Editing a nanobody against adenylyl-sulfate kinase

The target is adenylyl-sulfate kinase from Actinomycetes, an enzyme of sulfate activation. The binder is a 113-residue nanobody. All structures here are computer models, and every binding outcome is predicted from them rather than measured.

Target sequence: MTQKPVLVVLGGLPGSGKTTLARELARATRAVHVRIDTLEQAIVQSSLAVPDAAEAGYAAGARVALDNLRLGLPVVADCVNPVRASQEGWRGVADEAGVRIVEVHVVCSDPVEHRRRVEERVADIPGHRQPTWSDVASRSLDAWPEATVVDTAGRSPAALADEVRALVG

Starting nanobody: QVQLVESGGGLVQPGRSLRLSCAASGYTENYFLIAWYRQAPGKQRELVASITSGGRTYYADSVKGRFTISRDNGKNTVYLQMNSLKPEDTAVYYCNVYFFYYWGQGTQVTVSS

This is the structural model for those sequences.
């Protein structure tokens, strides 16, 4: 098939299941997985000696996504996506690449399971400090009405990936 | 070097209009998003409106229907038309190319009787 690639943006709080879903989806579609946490941690741990990445992780991720979309590769962007500006920024990437965007807000609607996921996570990025449940529970996200909500509570990553693939078409 | 210059602010009475301009120079490559933010005294800077390189727009609920963002592709200029101004719109207005750290001095808008 010579169809244009799609940009999929999976956003959500830590512990929502977004990265697990992003990996499953990327494997199934052979998409480039752009994980903002990975970029931010690399920047923070670099010789730049900065206390946090600010918007630099999103900036780098957006450019990597654009480069790969222009090569005809599908991209799965994986980030908290907490503010309107980042949500609009991803739409800007899709516009610049001339591709469709599929926006998914990944949630875990079971608060007991969500807390368990946050507290029991094993770090998979060297040096990355996991947020506490208090950090996650108190975090405010801007509204993202354009996104399809996908709830991971009680569902397998494979079933969720199939649901998102159906949104891609 | 990228430079963003805001202009068009001023003192106006409630219900009046202003048109802000954001002129970009030194940057001829695509940018994903140009946005207007505002910051009132003692408050955090907030996103007001944005426009993508493809013309897709966003407006904060507090300004929707009153403000219009537009761009002149040939001049690398983005405008914010602000109609039906309210005292709550009083703030310093900044433009920003999203993913740049650069913030200029902004342009003051004051809406007062």
């Amino acid at each position: 098939m010579t169809q244009k690639p799609v940009l999929v943006v999976l956003g959500g709080l830590p512990g929502s299941g977004k990265t697990t879903l992003a990996r499953e989806l990327a494997r199934a579609t052979r998409a480039v997985h752009v994980r903002i946490d990975t970029l931010e941690q690399a920047i923070v741990q670099s010789s730049l000696a900065v206390p946090d990445a600010a918007e630099a992780g999103y900036a780098a991720g957006a450019r990597v996504a654009l480069d790969n979309l222009r090569l005809g590769l599908p991209v799965v962007a994986d980030c908290v996506n907490p503010v309107r500006a980042s949500q609009e920024g991803w739409r800007g990437v899709a516009d610049e690449a001339g591709v469709r965007i599929v926006e998914v807000h990944v949630v875990c609607s079971d608060p007991v399971e969500h807390r368990r996921r946050v507290e029991e996570r094993v770090a998979d990025i060297p040096g990355h400090r996991q947020p506490t449940w208090s950090d996650v529970a108190s975090r405010s996200l801007d509204a993202w009405p354009e996104a399809t909500v996908v709830d991971t509570a009680g569902r397998s990553p494979a079933a969720l990936a199939d649901e998102v693939r159906a949104l891609v078409g | 070097q990228v430079q963003l210059v805001e202009s068009g602010g001023g003192l106006v009475q409630p219900g009046r209009s202003l048109r802000l301009s954001c002129a970009a120079s030194g940057y001829t490559e695509n940018y994903f998003l140009i946005a207007w933010y505002r910051q009132a005294p003692g408050k955090q800077r907030e996103l007001v409106a944005s426009i993508t390189s493809g013309g897709r727009t966003y407006y904060a609920d507090s300004v929707k229907g009153r403000f219009t963002i537009s761009r002149d592709n040939g001049k690398n200029t983005v405008y914010l038309q602000m109609n039906s101004l309210k005292p709550e719109d009083t703030a310093v207005y900044y433009c920003n190319v999203y993913f740049f750290y650069y913030w200029g001095q902004g342009t003051q808008v004051t809406v007062s009787s």

The site is mostly helical, spanning target residues Glu55 to Leu66 and Arg84 to Glu96. Small residues (Ala59, Ala62, Ala85, Gly89, Gly92) lie among charged ones (Arg63, Glu88, Arg91, Asp95, Glu96). Both chains are numbered sequentially, so the nanobody follows no antibody numbering scheme. Each round edits the working design, the best one so far.

Round 1 combines Tyr27Phe in CDR1 with Ser53Gly in CDR2, and predicted affinity decreases sharply. Neither residue at position 27 makes lasting contact with the target. Ser53 hydrogen-bonds to the target's Glu96, and glycine gives up that bond. This is a plausible cause, though an effect of Phe27 on the loop cannot be excluded. The starting design stays.

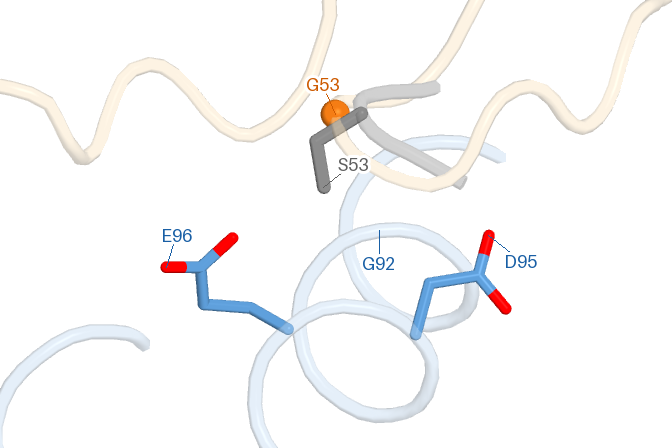
Ser53Gly near target Gly92, Asp95 and Glu96, with the old side chain in gray, the new in orange and the target's residues in blue. Throughout, dashed lines are the polar contacts of just the one model drawn; the text follows the consensus of the predictions, so the two can differ.

Round 2 tries Tyr98Ile in CDR3, and predicted affinity is essentially unchanged. Tyrosine lies against target Ala85, Ser86 and Gly89, while the smaller isoleucine reaches only Ala85. Elsewhere, binder Phe32 loses Ala62, Arg63 and Leu66, but Thr52 gains Asp95 and Phe100 gains Ala59. The aromatic ring appears dispensable, or its loss is offset. The swap is not kept.

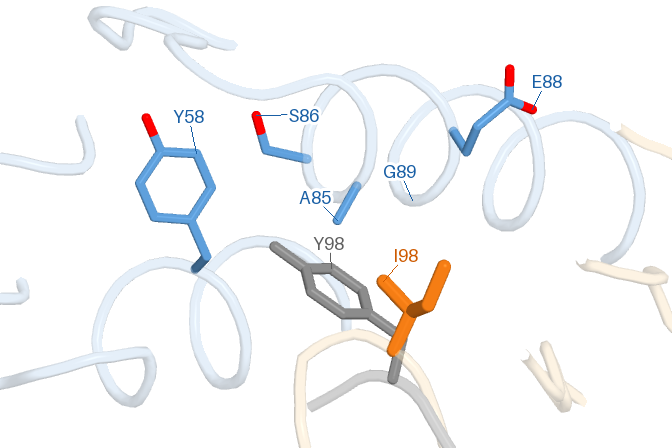
Tyr98Ile among target Tyr58, Ala85, Ser86, Glu88 and Gly89.

Round 3 pairs Tyr58Asn in CDR2 with Tyr101Trp in CDR3, giving a much poorer predicted binder. The binder's Tyr58 rests against target Arg84 and Glu88, whereas asparagine hydrogen-bonds to Asp95. Tryptophan keeps the contact with target Glu55 and adds Ala54 and Val83. The pose moves, drawing binder Phe32 away from Ala62, Gly92 and Val93. The new contacts apparently fail to repay this disruption, which could come from either swap. Both are dropped.

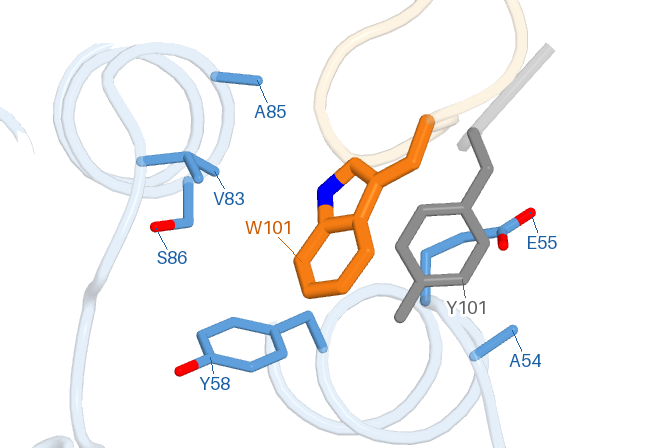
Tyr101Trp near target Ala54, Glu55 and Val83, with the old binder laid onto the new pose.

Round 4 makes Phe32Leu and Ile34Met, both in CDR1, and predicted affinity increases. Phenylalanine spans target Ala62, Arg63, Leu66, Gly92, Val93 and Glu96. Leucine lets go of Ala62 and Leu66 but holds the rest, and binder Thr52 settles against Asp95. A smaller, more flexible hydrophobic group may fit more easily between the helices. Position 34 has no stable target contact either way, but methionine could act through the nanobody's core, so the credit cannot be divided. Both swaps enter the working design.

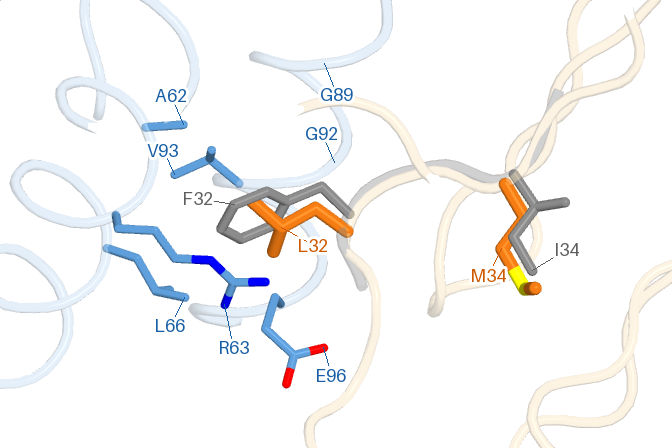
Phe32Leu and Ile34Met, with target Ala62, Arg63, Leu66, Gly92, Val93 and Glu96.

Round 5 brings Gly54Lys and Arg56Glu to CDR2, a pair expected to reduce affinity greatly. The variant cannot be placed reliably on the target. In the working design, Gly54 grazes target Asp95, and Arg56 forms a salt bridge with it while lying beside the like-charged Arg91. Glutamate might suit Arg91, but it would oppose Asp95. Lysine may also crowd a turn that needs glycine. Neither is kept.

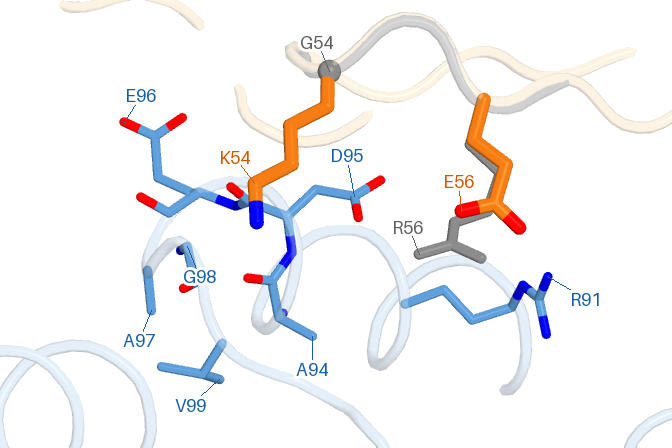
Arg56Glu and Gly54Lys near target Arg91, Asp95 and Glu96, with the variant laid onto the earlier pose.

With Leu32Phe and Tyr98Gly in round 6, predicted affinity decreases steeply. The restored phenylalanine meets the same target residues as leucine. Glycine loses the tyrosine's hold on Ala85, Ser86 and Gly89, and although binder Phe100 picks up Glu55 and Ala85, that seems a poor substitute. Emptying position 98 is a likely cost, but the round also undoes part of an earlier gain. The working design stands.

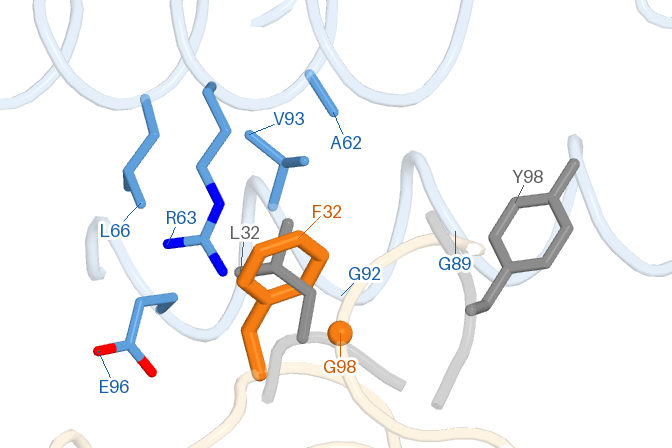
Leu32Phe and Tyr98Gly, with target Arg63, Gly89, Gly92, Val93 and Glu96.

Round 7 tests Asn30Ile in CDR1 alone, and the result is a far poorer predicted binder. Both residues hydrogen-bond to target Arg63 through the backbone, so the contacts do not explain the drop. Asparagine may support the loop's shape, or suit the nearby Glu96 better than a hydrocarbon does. Asn30 stays.

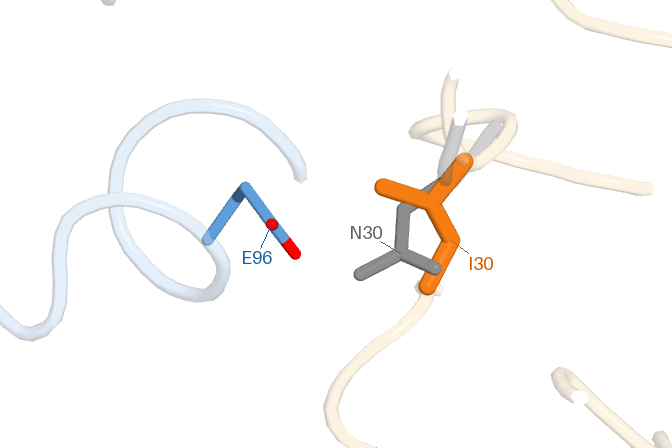
Asn30Ile beside target Glu96.

In round 8, Ser53Ala and Tyr98Arg together are expected to reduce affinity severely. No dependable pose emerges, so the explanation rests on the old contacts. Alanine lacks the hydroxyl that bonds to target Glu96, and arginine would bring a charge to the small, neutral Ala85, Ser86 and Gly89. Either could be responsible, and both are discarded.

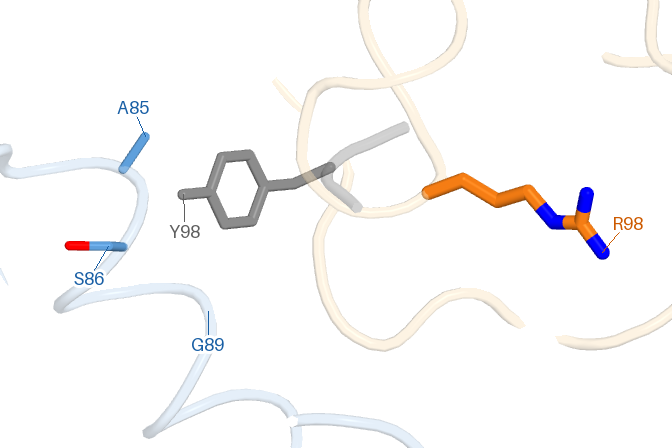
Tyr98Arg near target Ala85, Ser86 and Gly89, with the variant laid onto the earlier pose.

Round 9 introduces Ser53Arg and, in CDR3, Phe99Arg. Predicted affinity decreases greatly, and the binding position is again uncertain. Arginine at 53 would complement target Glu96 in charge but may be too long for the serine's space. Phe99 covers the target's own Tyr58, along with Ala59 and Ala62, a largely nonpolar patch where burying a charge is probably costly. Neither swap is retained.

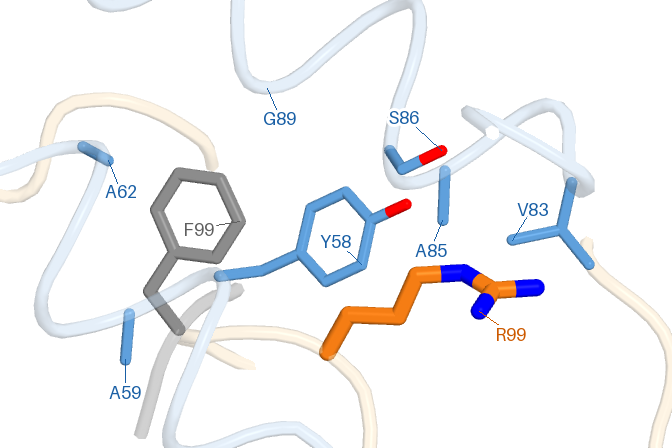
Phe99Arg near target Tyr58, Ala59 and Ala62, with the variant laid onto the earlier pose.

Tyr58Gln and Tyr98Ala make up round 10 and yield a much poorer predicted binder. This variant also lacks a trustworthy pose. Glutamine removes the flat ring that lies against target Arg84 and Glu88, and alanine offers little to cover Ala85, Ser86 and Gly89. Weakening both contacts together may leave too little to hold the binder in place. The tyrosines remain.

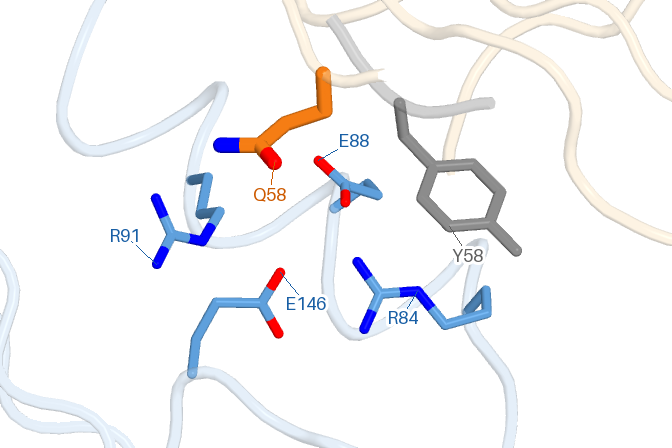
Tyr58Gln with target Arg84, Glu88, Arg91 and Glu146.

Round 11 swaps the same positions, as Tyr58His and Tyr98His, and predicted affinity decreases. His58 preserves the contacts with target Arg84 and Glu88 and adds a hydrogen bond to Arg84. His98 leaves the Ala85 patch and only brushes Glu55, Ala59 and Arg63. Binder Glu29 gains a salt bridge with target Arg70. Keeping a ring at 58 may be why the loss is milder than in round 10, while the displaced His98 may be why there is still a loss. Both swaps are set aside.

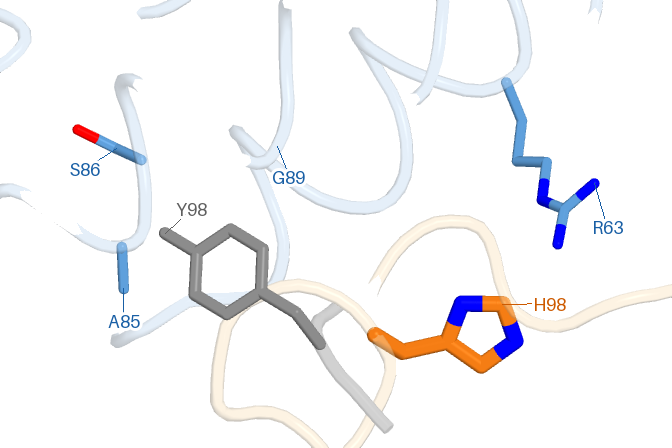
Tyr98His with target Arg63, Ala85, Ser86 and Gly89.

Round 12 makes the single swap Gly54Pro, which is expected to reduce affinity substantially. Proline sits more firmly against target Asp95, and binder Phe100 gains Glu55 and Ala85. However, Leu32 loses Gly92 and Val93, and Tyr98 loses Gly89. Proline's constrained backbone probably reshapes the turn and loosens the fit along this helix. Gly54 stays.

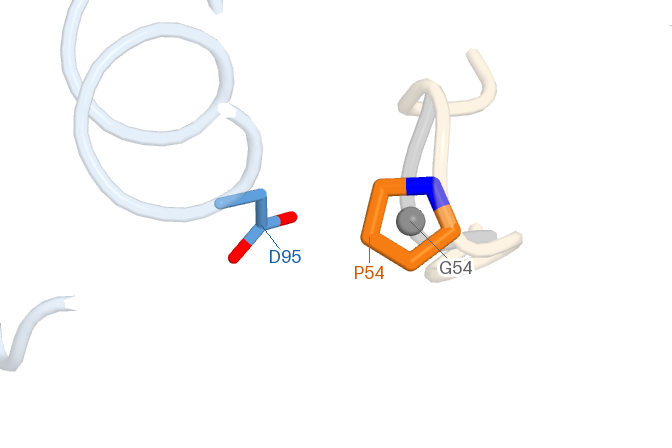
Gly54Pro beside target Asp95.

Round 13 tries Leu33Val in CDR1 and produces a better predicted binder. Leucine presses against target Glu88, whereas the shorter valine only skims Glu88, Gly89 and Gly92. Binder Tyr98 also loses its contact with Gly89. Lighter contact does not by itself explain a gain, but valine may relieve crowding against the helix or better suit the local backbone. It joins the working design.

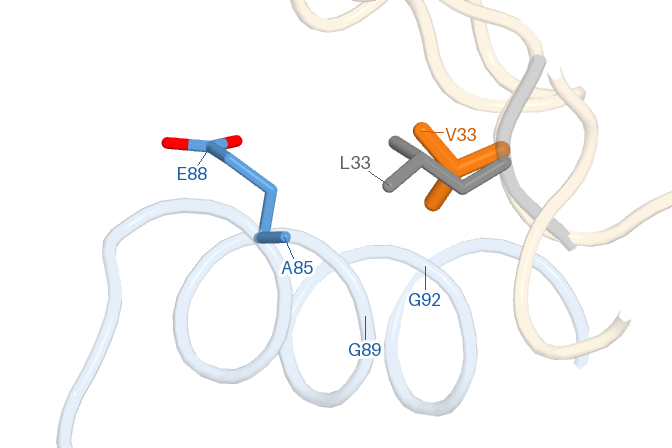
Leu33Val facing target Ala85, Glu88, Gly89 and Gly92.

Round 14 combines Tyr98Ile with Tyr101Pro, and the pair is expected to enhance affinity. Tyr98 by now touches only target Ala85, as does isoleucine, and proline keeps the contact with Glu55. The unchanged partners leave the gain unexplained, though proline may stiffen CDR3 in a useful shape. Tyr98Ile was neutral in round 2, but in a different background, so proline cannot take sole credit. Both are carried forward.

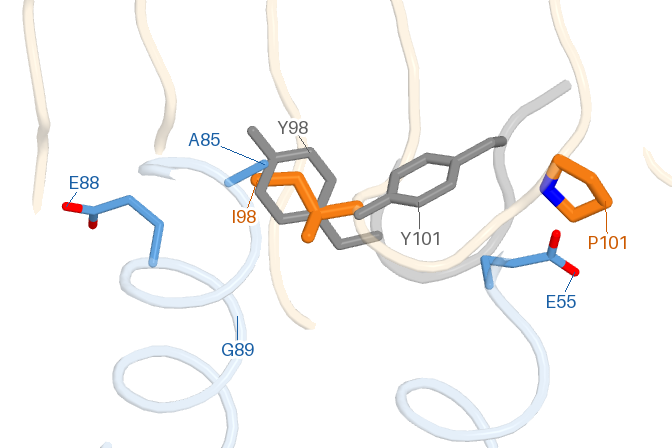
Tyr98Ile and Tyr101Pro, with target Glu55, Ala85, Glu88 and Gly89.

In round 15, Ser53Asp stands alone, and predicted affinity decreases. The serine's hydrogen bond to target Glu96 gives way to a negative charge close to that glutamate. The lost bond and the repulsion probably both contribute. Ser53 is retained.

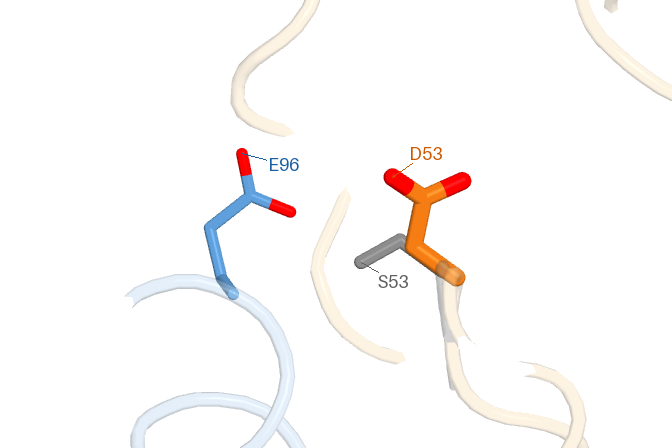
Ser53Asp beside target Glu96.

The best design overall is the one from round 14, carrying Phe32Leu, Leu33Val, Ile34Met, Tyr98Ile and Tyr101Pro. It is a far better predicted binder than the start, with a confidently modeled interface.

Final nanobody: QVQLVESGGGLVQPGRSLRLSCAASGYTENYLVMAWYRQAPGKQRELVASITSGGRTYYADSVKGRFTISRDNGKNTVYLQMNSLKPEDTAVYYCNVIFFPYWGQGTQVTVSS

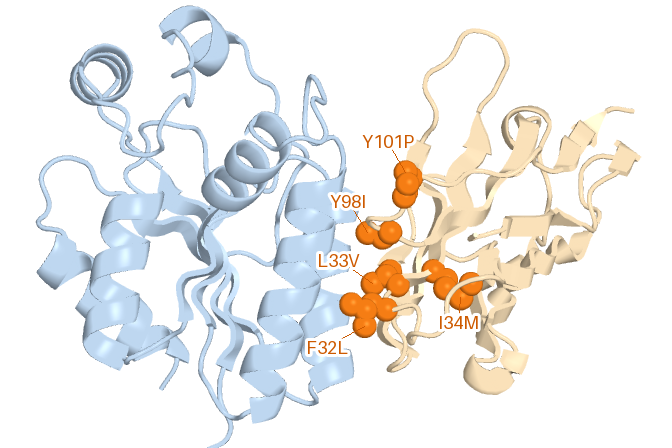
The final complex, with the target in pale blue, the binder in pale orange and the side chains that differ from the start as orange spheres.

Against this target, the predictions favor precise polar partners for Asp95 and Glu96. In the final model, binder Thr52 hydrogen-bonds to Asp95 and Arg56 forms a salt bridge with it. Ser53 and Asn30 hydrogen-bond to Glu96, and the Asn30 backbone also holds Arg63. Position 53 appears to need a small hydrogen-bond donor, since every variant without the serine fares worse, and position 54 does best as glycine.

Elsewhere they favor aromatic rings at binder position 58, against Arg84 and Glu88, and at 99, over the target's Tyr58, Ala59 and Ala62. Compact hydrophobic residues suit the remaining positions: Leu32 against Val93, Val33 near Gly89, Ile98 on Ala85 and Pro101 by Glu55. Of these, only Val33 shows a predicted gain on its own.

The changes to avoid are acidic groups facing Asp95 or Glu96, charges on the nonpolar patches, a very small residue at 98, isoleucine at 30 and proline at 54. The last two, and aspartate at 53, are tested singly, while the other cautions are inferred from paired swaps. Added contact is an unreliable guide here, since every predicted gain includes making an interface side chain smaller.